Interviewer: The starting design is a nanobody against a thioredoxin from Bacteria candidate phyla.

Target: MKEQESATADNPLSKALKSKRPVLADFGRGTCIPCKMMQPILEKLQKEYAGKAEVLIIDVGEYAALARKYKIMMIPTQIFFDPSGKEVYRHQGFMPEQDIIAQLKKMGVE

Starting binder: QVQLVESGGRLVQTGGSLRLSCAASGDTERIYLEGWFRQAPGKEREFVAAIEVRSGKTYYADSVAGRFTISRDNAKNTVALQMNSLKPEDTAIYYCAADHISPSFGNQDYWGQGTQVTVSS

Computed backbone of the complex, before any changes:
């Protein structure tokens, strides 16, 4: 069967990219240890950056076609998009909160 | 397969110190990340500290940063958690954890049986 990416609203990254805000997308799974380390950081940042940046937690098992589209080679992977929807940076593995905040600052987000 | 065995958990008083140890055996060459999680009664398991096997880079939860130190003895395949300035909030079962390198998203994690740390006032 051909793998198809849905054009509906159940693709959280395509929805977030329409926001015209910077986007952080973390691609992972709840069963990998560095993904578990990312989870509380991402939940905190989702709250702190509400209205300023979109912070997404994307399960690669649930969104396998999306993970392939963005060429996710290992988990976790963090991809940063500017307000135009362009990927400007990515990081593989666990990314500390302070490094995430620094990258968002480089992109003009406080 | 990897087996992880924790040791060192006990009762200590507030402000005290304790060192936990975790010995790894089996297919340890593929371990790239080791660490500690903890679970207090009625709470979900939470991250404490981790160390990258090759680089030695360390990571700490905010709640333990500055008080706990993770270290690894590569020759013995052991990881230790030095816990200083203990608080009653640190009371939990502490689990050693390790993750294997995987070429796919099916990363394999391994967990020990846990060691009880109780911090009394």

Numbering each chain sequentially, without an antibody scheme, how does it sit?

Designer: All the structures and outcomes here are computed, not measured. Binder Leu33, Phe37, Phe47, Ala50, Tyr59 and Trp111 gather around a target helix bearing Ile33, Pro34, Lys36 and Met37. From the binder's CDR3 loop, Asp99 hydrogen-bonds to the backbone of target Ile33, while Phe105 reaches a second, hydrophobic patch. Each design mutates the parent, meaning the best binder so far.

Interviewer: Binder Leu33, in CDR1, rests against target Ile33 and Pro34. Is p.Leu33Tyr likely to hurt the interaction?

Designer: No, predicted binding stays about the same, so the parent stands. Tyrosine keeps both partners, while small gains and losses elsewhere may cancel out.

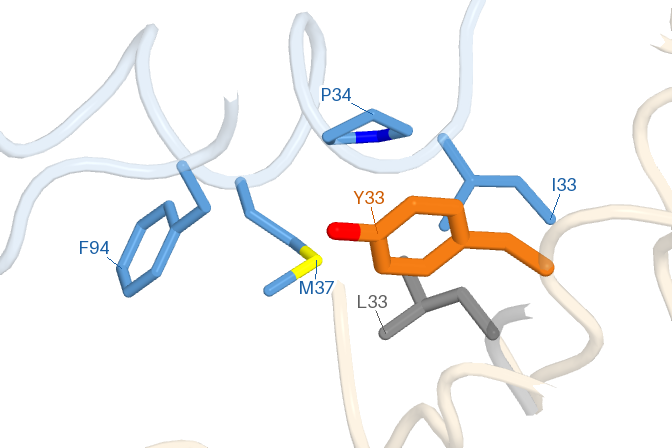
Binder p.Leu33Tyr near target Ile33 and Pro34, with the old side chain gray, the new one orange and target residues blue. Each close-up shows one of several predicted models, with close polar atoms joined by dashes; the discussion ignores those that don't recur across predictions.

Interviewer: Imagine p.Leu33Met + p.Tyr59Leu + p.Asp99Gly. Leu33 and Asp99 meet target Ile33 and Pro34, and Tyr59 meets target Met37 and Phe94. How would affinity compare?

Designer: It is predicted to be far lower, with no reliable placement of the binder. Glycine cannot supply aspartate's side-chain hydrogen bond, but any of the three mutations could contribute.

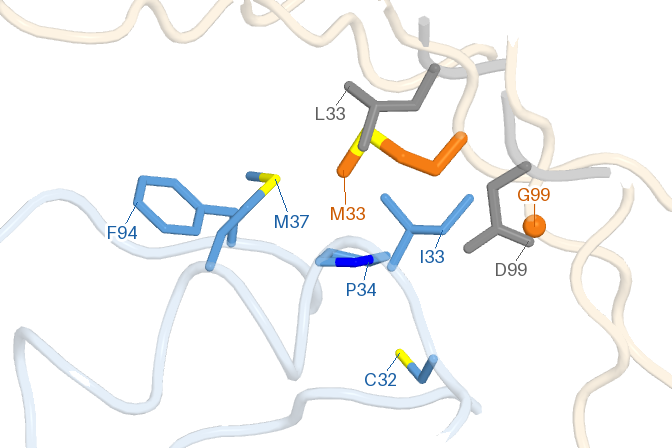
Binder p.Leu33Met and p.Asp99Gly near target Ile33, Pro34 and Met37.

Interviewer: Ala50, in CDR2, touches target Met37. Predict the effect of p.Ala50Arg on complex formation.

Designer: It is predicted to be strongly disfavoured, and no convincing arrangement emerges. A long, charged side chain probably cannot fit where a methyl group meets methionine.

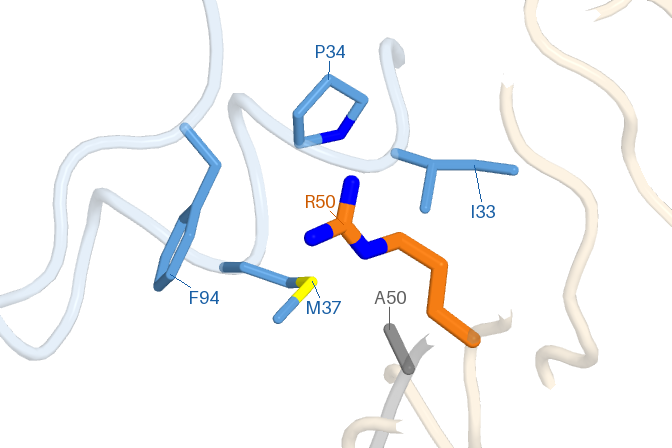
Binder p.Ala50Arg near target Met37 and Phe94.

Interviewer: Tyr59 lies against target Met37 and Phe94, and Phe105 against target Val60, Ile72, Met74 and Ile75. How does p.Tyr59Lys + p.Phe105Leu look for binding?

Designer: Very poor; predicted binding deteriorates sharply and the docking becomes uncertain. Two hydrophobic patches lose an aromatic ring at once, so I cannot say which matters more.

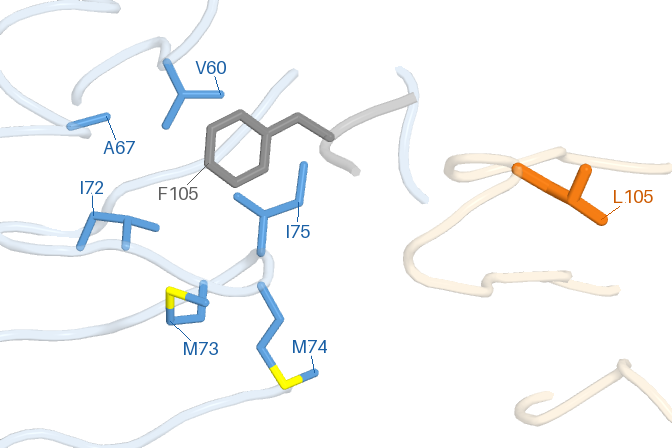
Binder p.Phe105Leu, overlaid on the parent's pose, near target Val60, Ile72, Met74 and Ile75.

Interviewer: Is the binder improved by p.Ser104Gly + p.Phe105Tyr? Ser104 has no lasting partner, and Phe105 occupies that target patch around Ile72.

Designer: It appears so in the prediction, and this becomes the parent. Tyr105 contacts target Val60, Ala67, Ile72 and Ile75, hydrogen-bonds to the backbone of Ile72, and uses its own backbone to bond with target Arg29. Gly104 grazes target Met73 and Met74. Tyrosine plausibly adds a polar anchor while keeping the ring, and glycine may help the loop settle, but their effects are not separated.

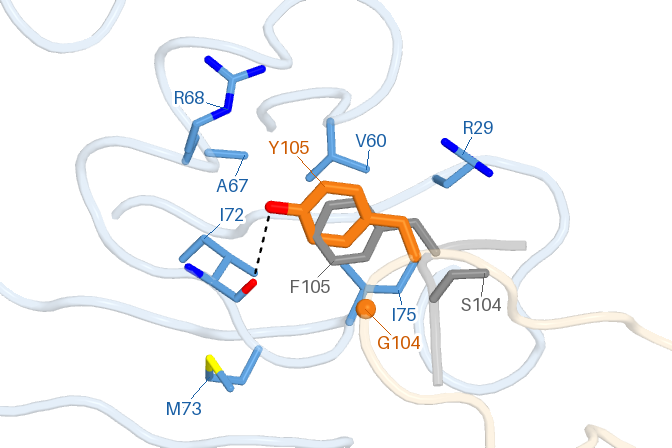
Binder p.Ser104Gly and p.Phe105Tyr near target Arg29, Val60, Ala67, Ile72 and Ile75.

Interviewer: Tyr59 now touches target Met37, Phe94 and Pro96. Does the p.Tyr59Phe variant hold on more tightly?

Designer: Seemingly not; its modelled grip is similar, and the parent stays. The ring keeps Met37 and Phe94 but loses Pro96, suggesting that the hydroxyl contributes little here.

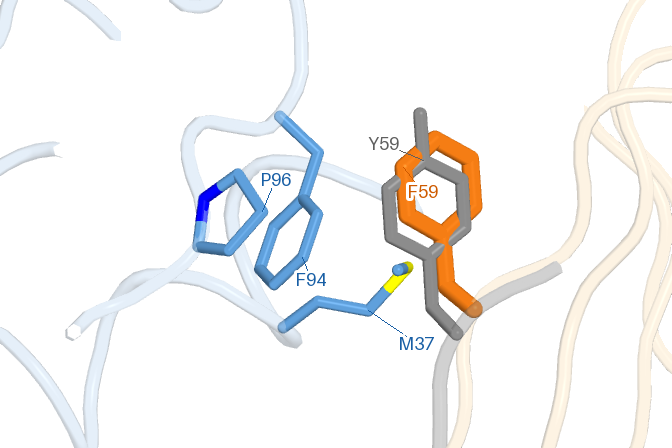
Binder p.Tyr59Phe near target Met37, Phe94 and Pro96.

Interviewer: In this parent Leu33 touches target Pro34, while Tyr59 spans target Met37, Phe94 and Pro96. Would p.Leu33Phe + p.Tyr59Ser hurt?

Designer: Yes, the predicted loss is large. The binder repositions: Phe33 reaches target Met37, while Ser59 and binder Ala50 both lose it. Added bulk on one side of that methionine and a missing ring on the other may together upset the fit.

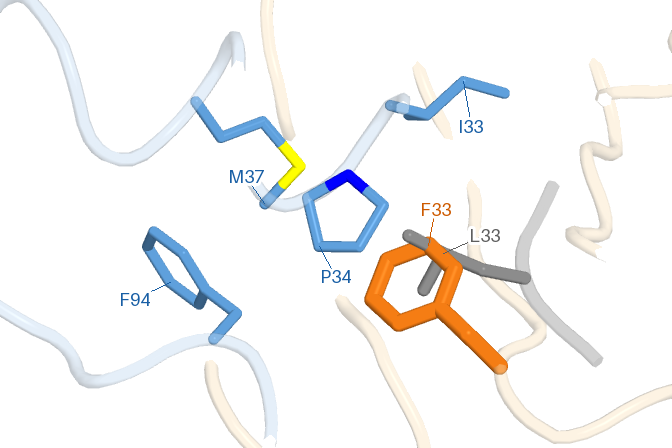
Binder p.Leu33Phe near target Ile33, Pro34 and Met37.

Interviewer: Asp109, in CDR3, sits against target Thr31 and Ile33. How would affinity compare with p.Asp109Pro?

Designer: It is predicted to be higher, and the proline is carried forward. It keeps both contacts, and binder Ala97 now reaches target Ile33. Proline may stiffen the loop while removing a charge from beside a hydrophobic side chain.

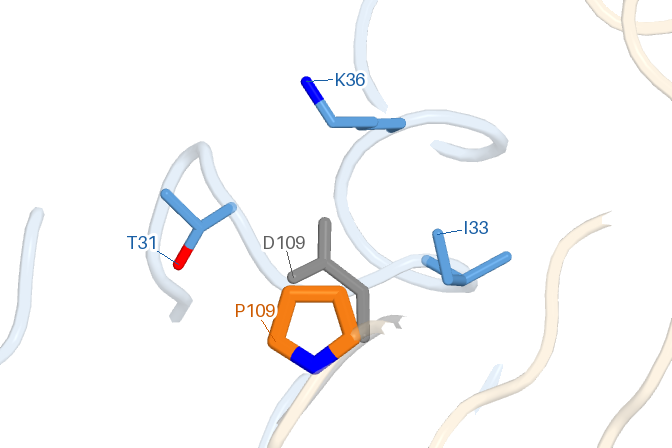
Binder p.Asp109Pro near target Thr31, Ile33 and Lys36.

Interviewer: With Pro109 against target Thr31 and Ile33, what does p.Pro109Ile do to complex formation?

Designer: It is predicted to be heavily disfavoured. Isoleucine additionally touches target Cys32 and Lys36, but the binder moves, and its Ala50, Ala97 and Asp99 each lose a contact. So proline's compact, rigid shape probably matters more than hydrophobicity alone.

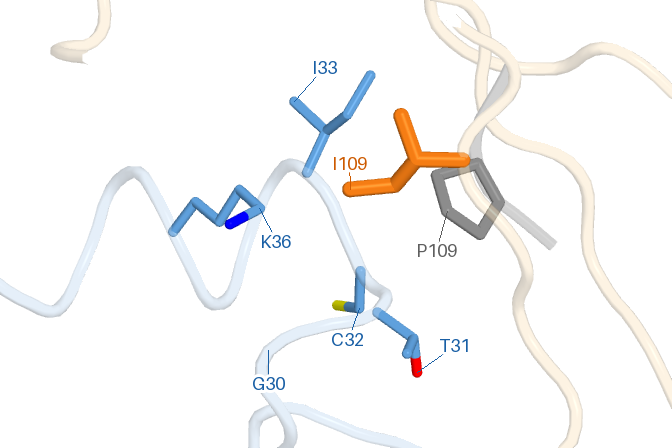
Binder p.Pro109Ile near target Thr31, Cys32, Ile33 and Lys36.

Interviewer: Asp99 bonds to the backbone of target Ile33 and touches both it and Pro34. How does p.Asp99Glu look?

Designer: Promising: predicted binding improves, giving a new parent. The contacts are unchanged, so they don't explain the gain. Perhaps the extra methylene lets the carboxylate reach that backbone more comfortably.

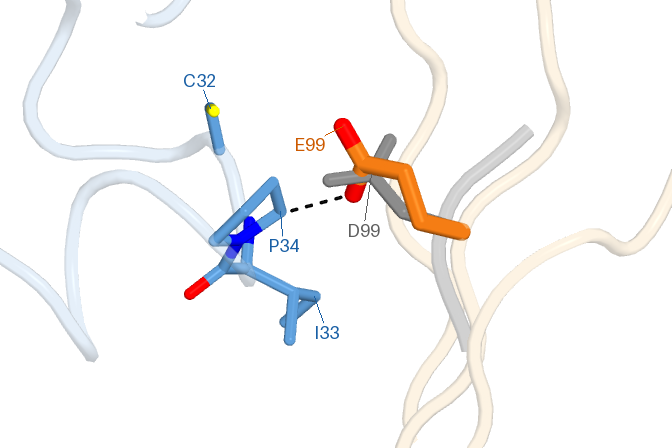
Binder p.Asp99Glu near target Cys32, Ile33 and Pro34.

Interviewer: Glu52, Val53 and Arg54, in CDR2, make no consistent contact with the target. Is the binder improved by p.Glu52Phe + p.Val53Leu + p.Arg54Ser?

Designer: It appears so by prediction, and all three enter the parent. Phe52 meets target Met37 and Phe94, while Leu53 and Ser54 stay clear. Binder Leu33 gains target Ile33 and Met37, and binder Asp62 forms a salt bridge with target Lys44, although CDR3 gives up some contacts. Extra hydrophobic cover from Phe52 is a plausible cause, but this design doesn't isolate it.

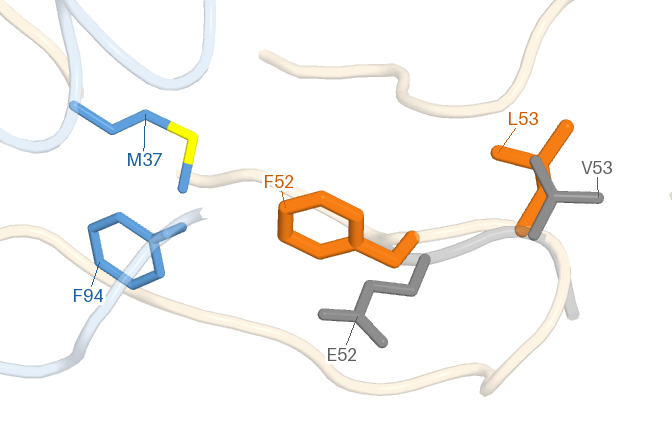
Binder p.Glu52Phe and p.Val53Leu with target Met37 and Phe94.

Interviewer: His100, in CDR3, has no regular target partner. Does p.His100Arg tighten the hold?

Designer: Seemingly not; the predicted grip is similar, so histidine stays. Arginine finds no partner either, which probably leaves its charge little to do.

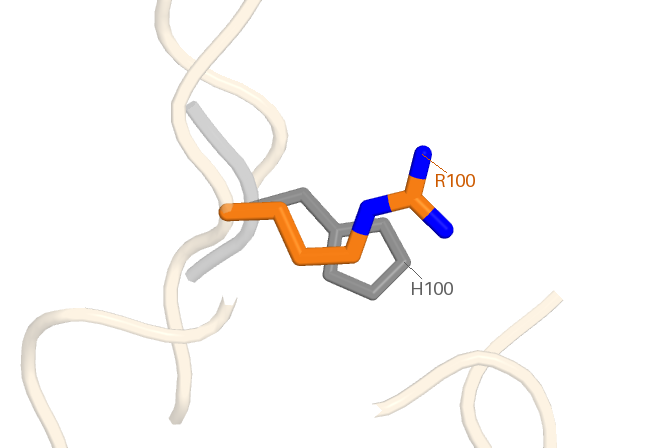
Binder p.His100Arg, with no target residue close enough to draw.

Interviewer: Tyr32 brushes target Pro34, Tyr59 covers target Met37, Phe94 and Pro96, and Ala97 skims target Ile33. Is p.Tyr32Phe + p.Tyr59Ser + p.Ala97Met likely to hurt?

Designer: Yes, severely in the prediction, which yields no trustworthy complex. Serine again removes the ring at binder position 59, and methionine may crowd target Ile33, but the blame cannot be divided.

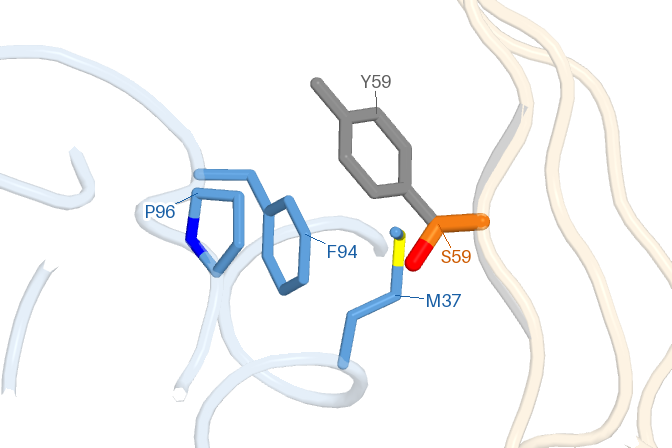
Binder p.Tyr59Ser, overlaid on the parent's pose, near target Met37, Phe94 and Pro96.

Interviewer: Ser55, in CDR2, lies off the interface. Imagine only p.Ser55Asp differs from the parent. How does affinity compare?

Designer: Expected affinity is roughly unchanged, and the mutation is not kept. The aspartate also stays clear of the target, presumably in solvent.

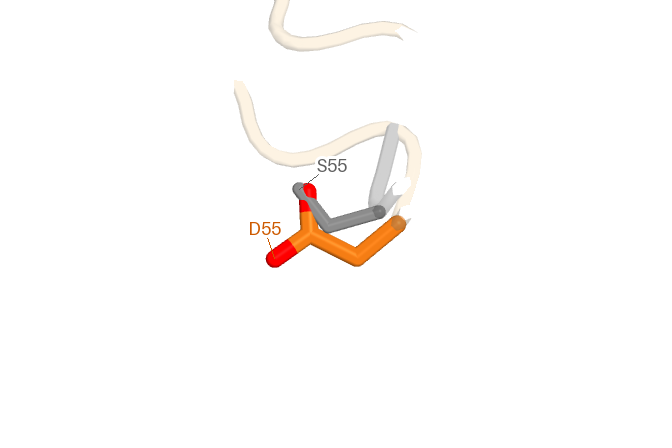
Binder p.Ser55Asp, with no target residue within drawing range.

Interviewer: Phe52 and Tyr59 share target Met37 and Phe94, Tyr59 also reaches Pro96, and Gly104 grazes target Met73 and Met74. Predict complex formation with p.Phe52Met + p.Tyr59Phe + p.Gly104Ser.

Designer: It is predicted to be disfavoured. Met52 falls out of contact and Phe59 loses target Pro96. Binder Tyr105 loses its hydrogen bond to target Ile72, and the salt bridge to target Lys44 goes. Since p.Tyr59Phe alone was neutral in an earlier parent, I suspect the other two mutations.

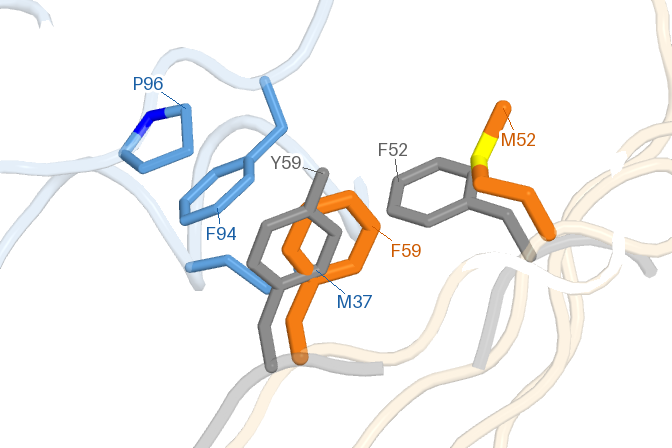
Binder p.Phe52Met and p.Tyr59Phe near target Met37, Phe94 and Pro96.

Interviewer: Leu33 touches target Ile33, Pro34 and Met37, Phe52 touches target Met37 and Phe94, and Gly106 has no stable partner. How does p.Leu33Trp + p.Phe52Tyr + p.Gly106Ala look?

Designer: Very poor; predicted binding drops steeply, with no dependable binding mode. Tryptophan may overfill the space beside the target helix, though the new hydroxyl or the lost glycine could also be responsible.

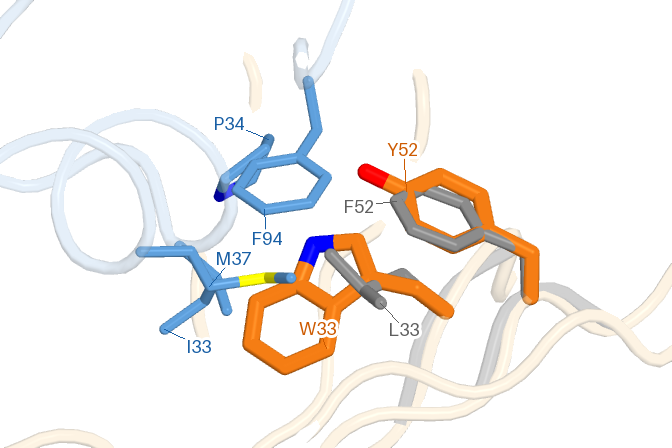
Binder p.Leu33Trp and p.Phe52Tyr, overlaid on the parent's pose, near target Ile33, Pro34, Met37 and Phe94.

Interviewer: Tyr59 still spans target Met37, Phe94 and Pro96. Is the binder improved by p.Tyr59Leu alone?

Designer: It appears not; predicted binding worsens. Leucine keeps Met37 and Phe94 but not Pro96, binder Leu33 loses Met37, and the salt bridge to target Lys44 breaks. Phenylalanine shed Pro96 earlier without a penalty, so the flat aromatic ring is probably what counts.

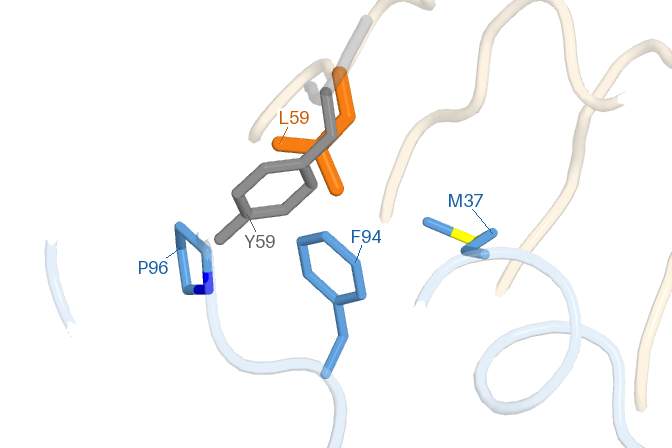
Binder p.Tyr59Leu near target Met37, Phe94 and Pro96.

Interviewer: Ser102, in CDR3, doesn't engage the target. Does the p.Ser102Gly variant hold on more tightly?

Designer: Seemingly not; the computed grip is similar, and the parent remains. Glycine makes no contact either. Binder Tyr105 gains target Met74 while binder Asn107 loses target Cys32, possibly an even trade.

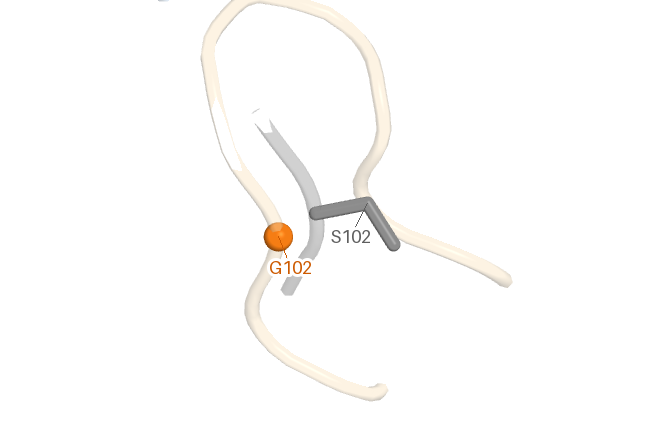
Binder p.Ser102Gly, with no target residue near enough to show.

Interviewer: Which design is best overall?

Designer: The one carrying p.Glu52Phe + p.Val53Leu + p.Arg54Ser + p.Asp99Glu + p.Ser104Gly + p.Phe105Tyr + p.Asp109Pro. It is predicted to bind far better than the start, with a confidently modelled interface.

Final binder: QVQLVESGGRLVQTGGSLRLSCAASGDTERIYLEGWFRQAPGKEREFVAAIFLSSGKTYYADSVAGRFTISRDNAKNTVALQMNSLKPEDTAIYYCAAEHISPGYGNQPYWGQGTQVTVSS

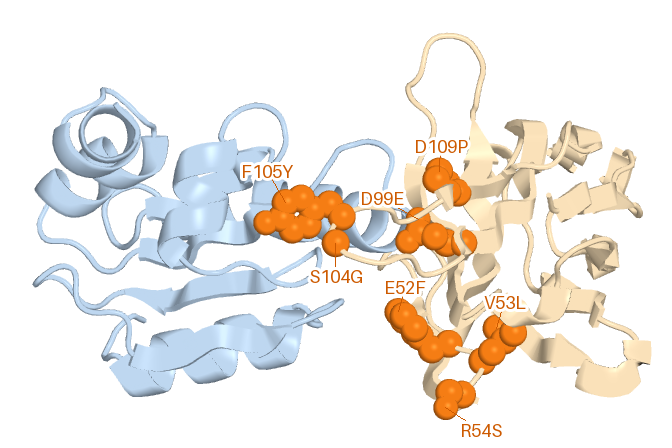
The whole final complex, with the target pale blue, the binder pale orange and side chains that differ from the start as orange spheres.

Interviewer: What does this target want from a binder?

Designer: The predictions favor close hydrophobic cover of its helix from Ile33 to Met37 and of nearby Phe94. On the binder, that means an aromatic ring at 59, a small side chain at 50, and probably phenylalanine at 52. Leucine serves at 33, where tyrosine was tolerated early on, and framework Phe37, Phe47 and Trp111 complete the surface.

In CDR3, they favor glutamate at 99 to bond with the backbone of target Ile33, and proline at 109 beside it. Tyrosine at 105, paired with glycine at 104, suits the target patch around Ile72, offering both a ring and a hydrogen bond.

They argue against arginine at binder position 50, isoleucine at 109 and losing the ring at 59, with less certain warnings about phenylalanine or tryptophan at 33. The substitutions at 55, 100 and 102, away from the target, make little predicted difference.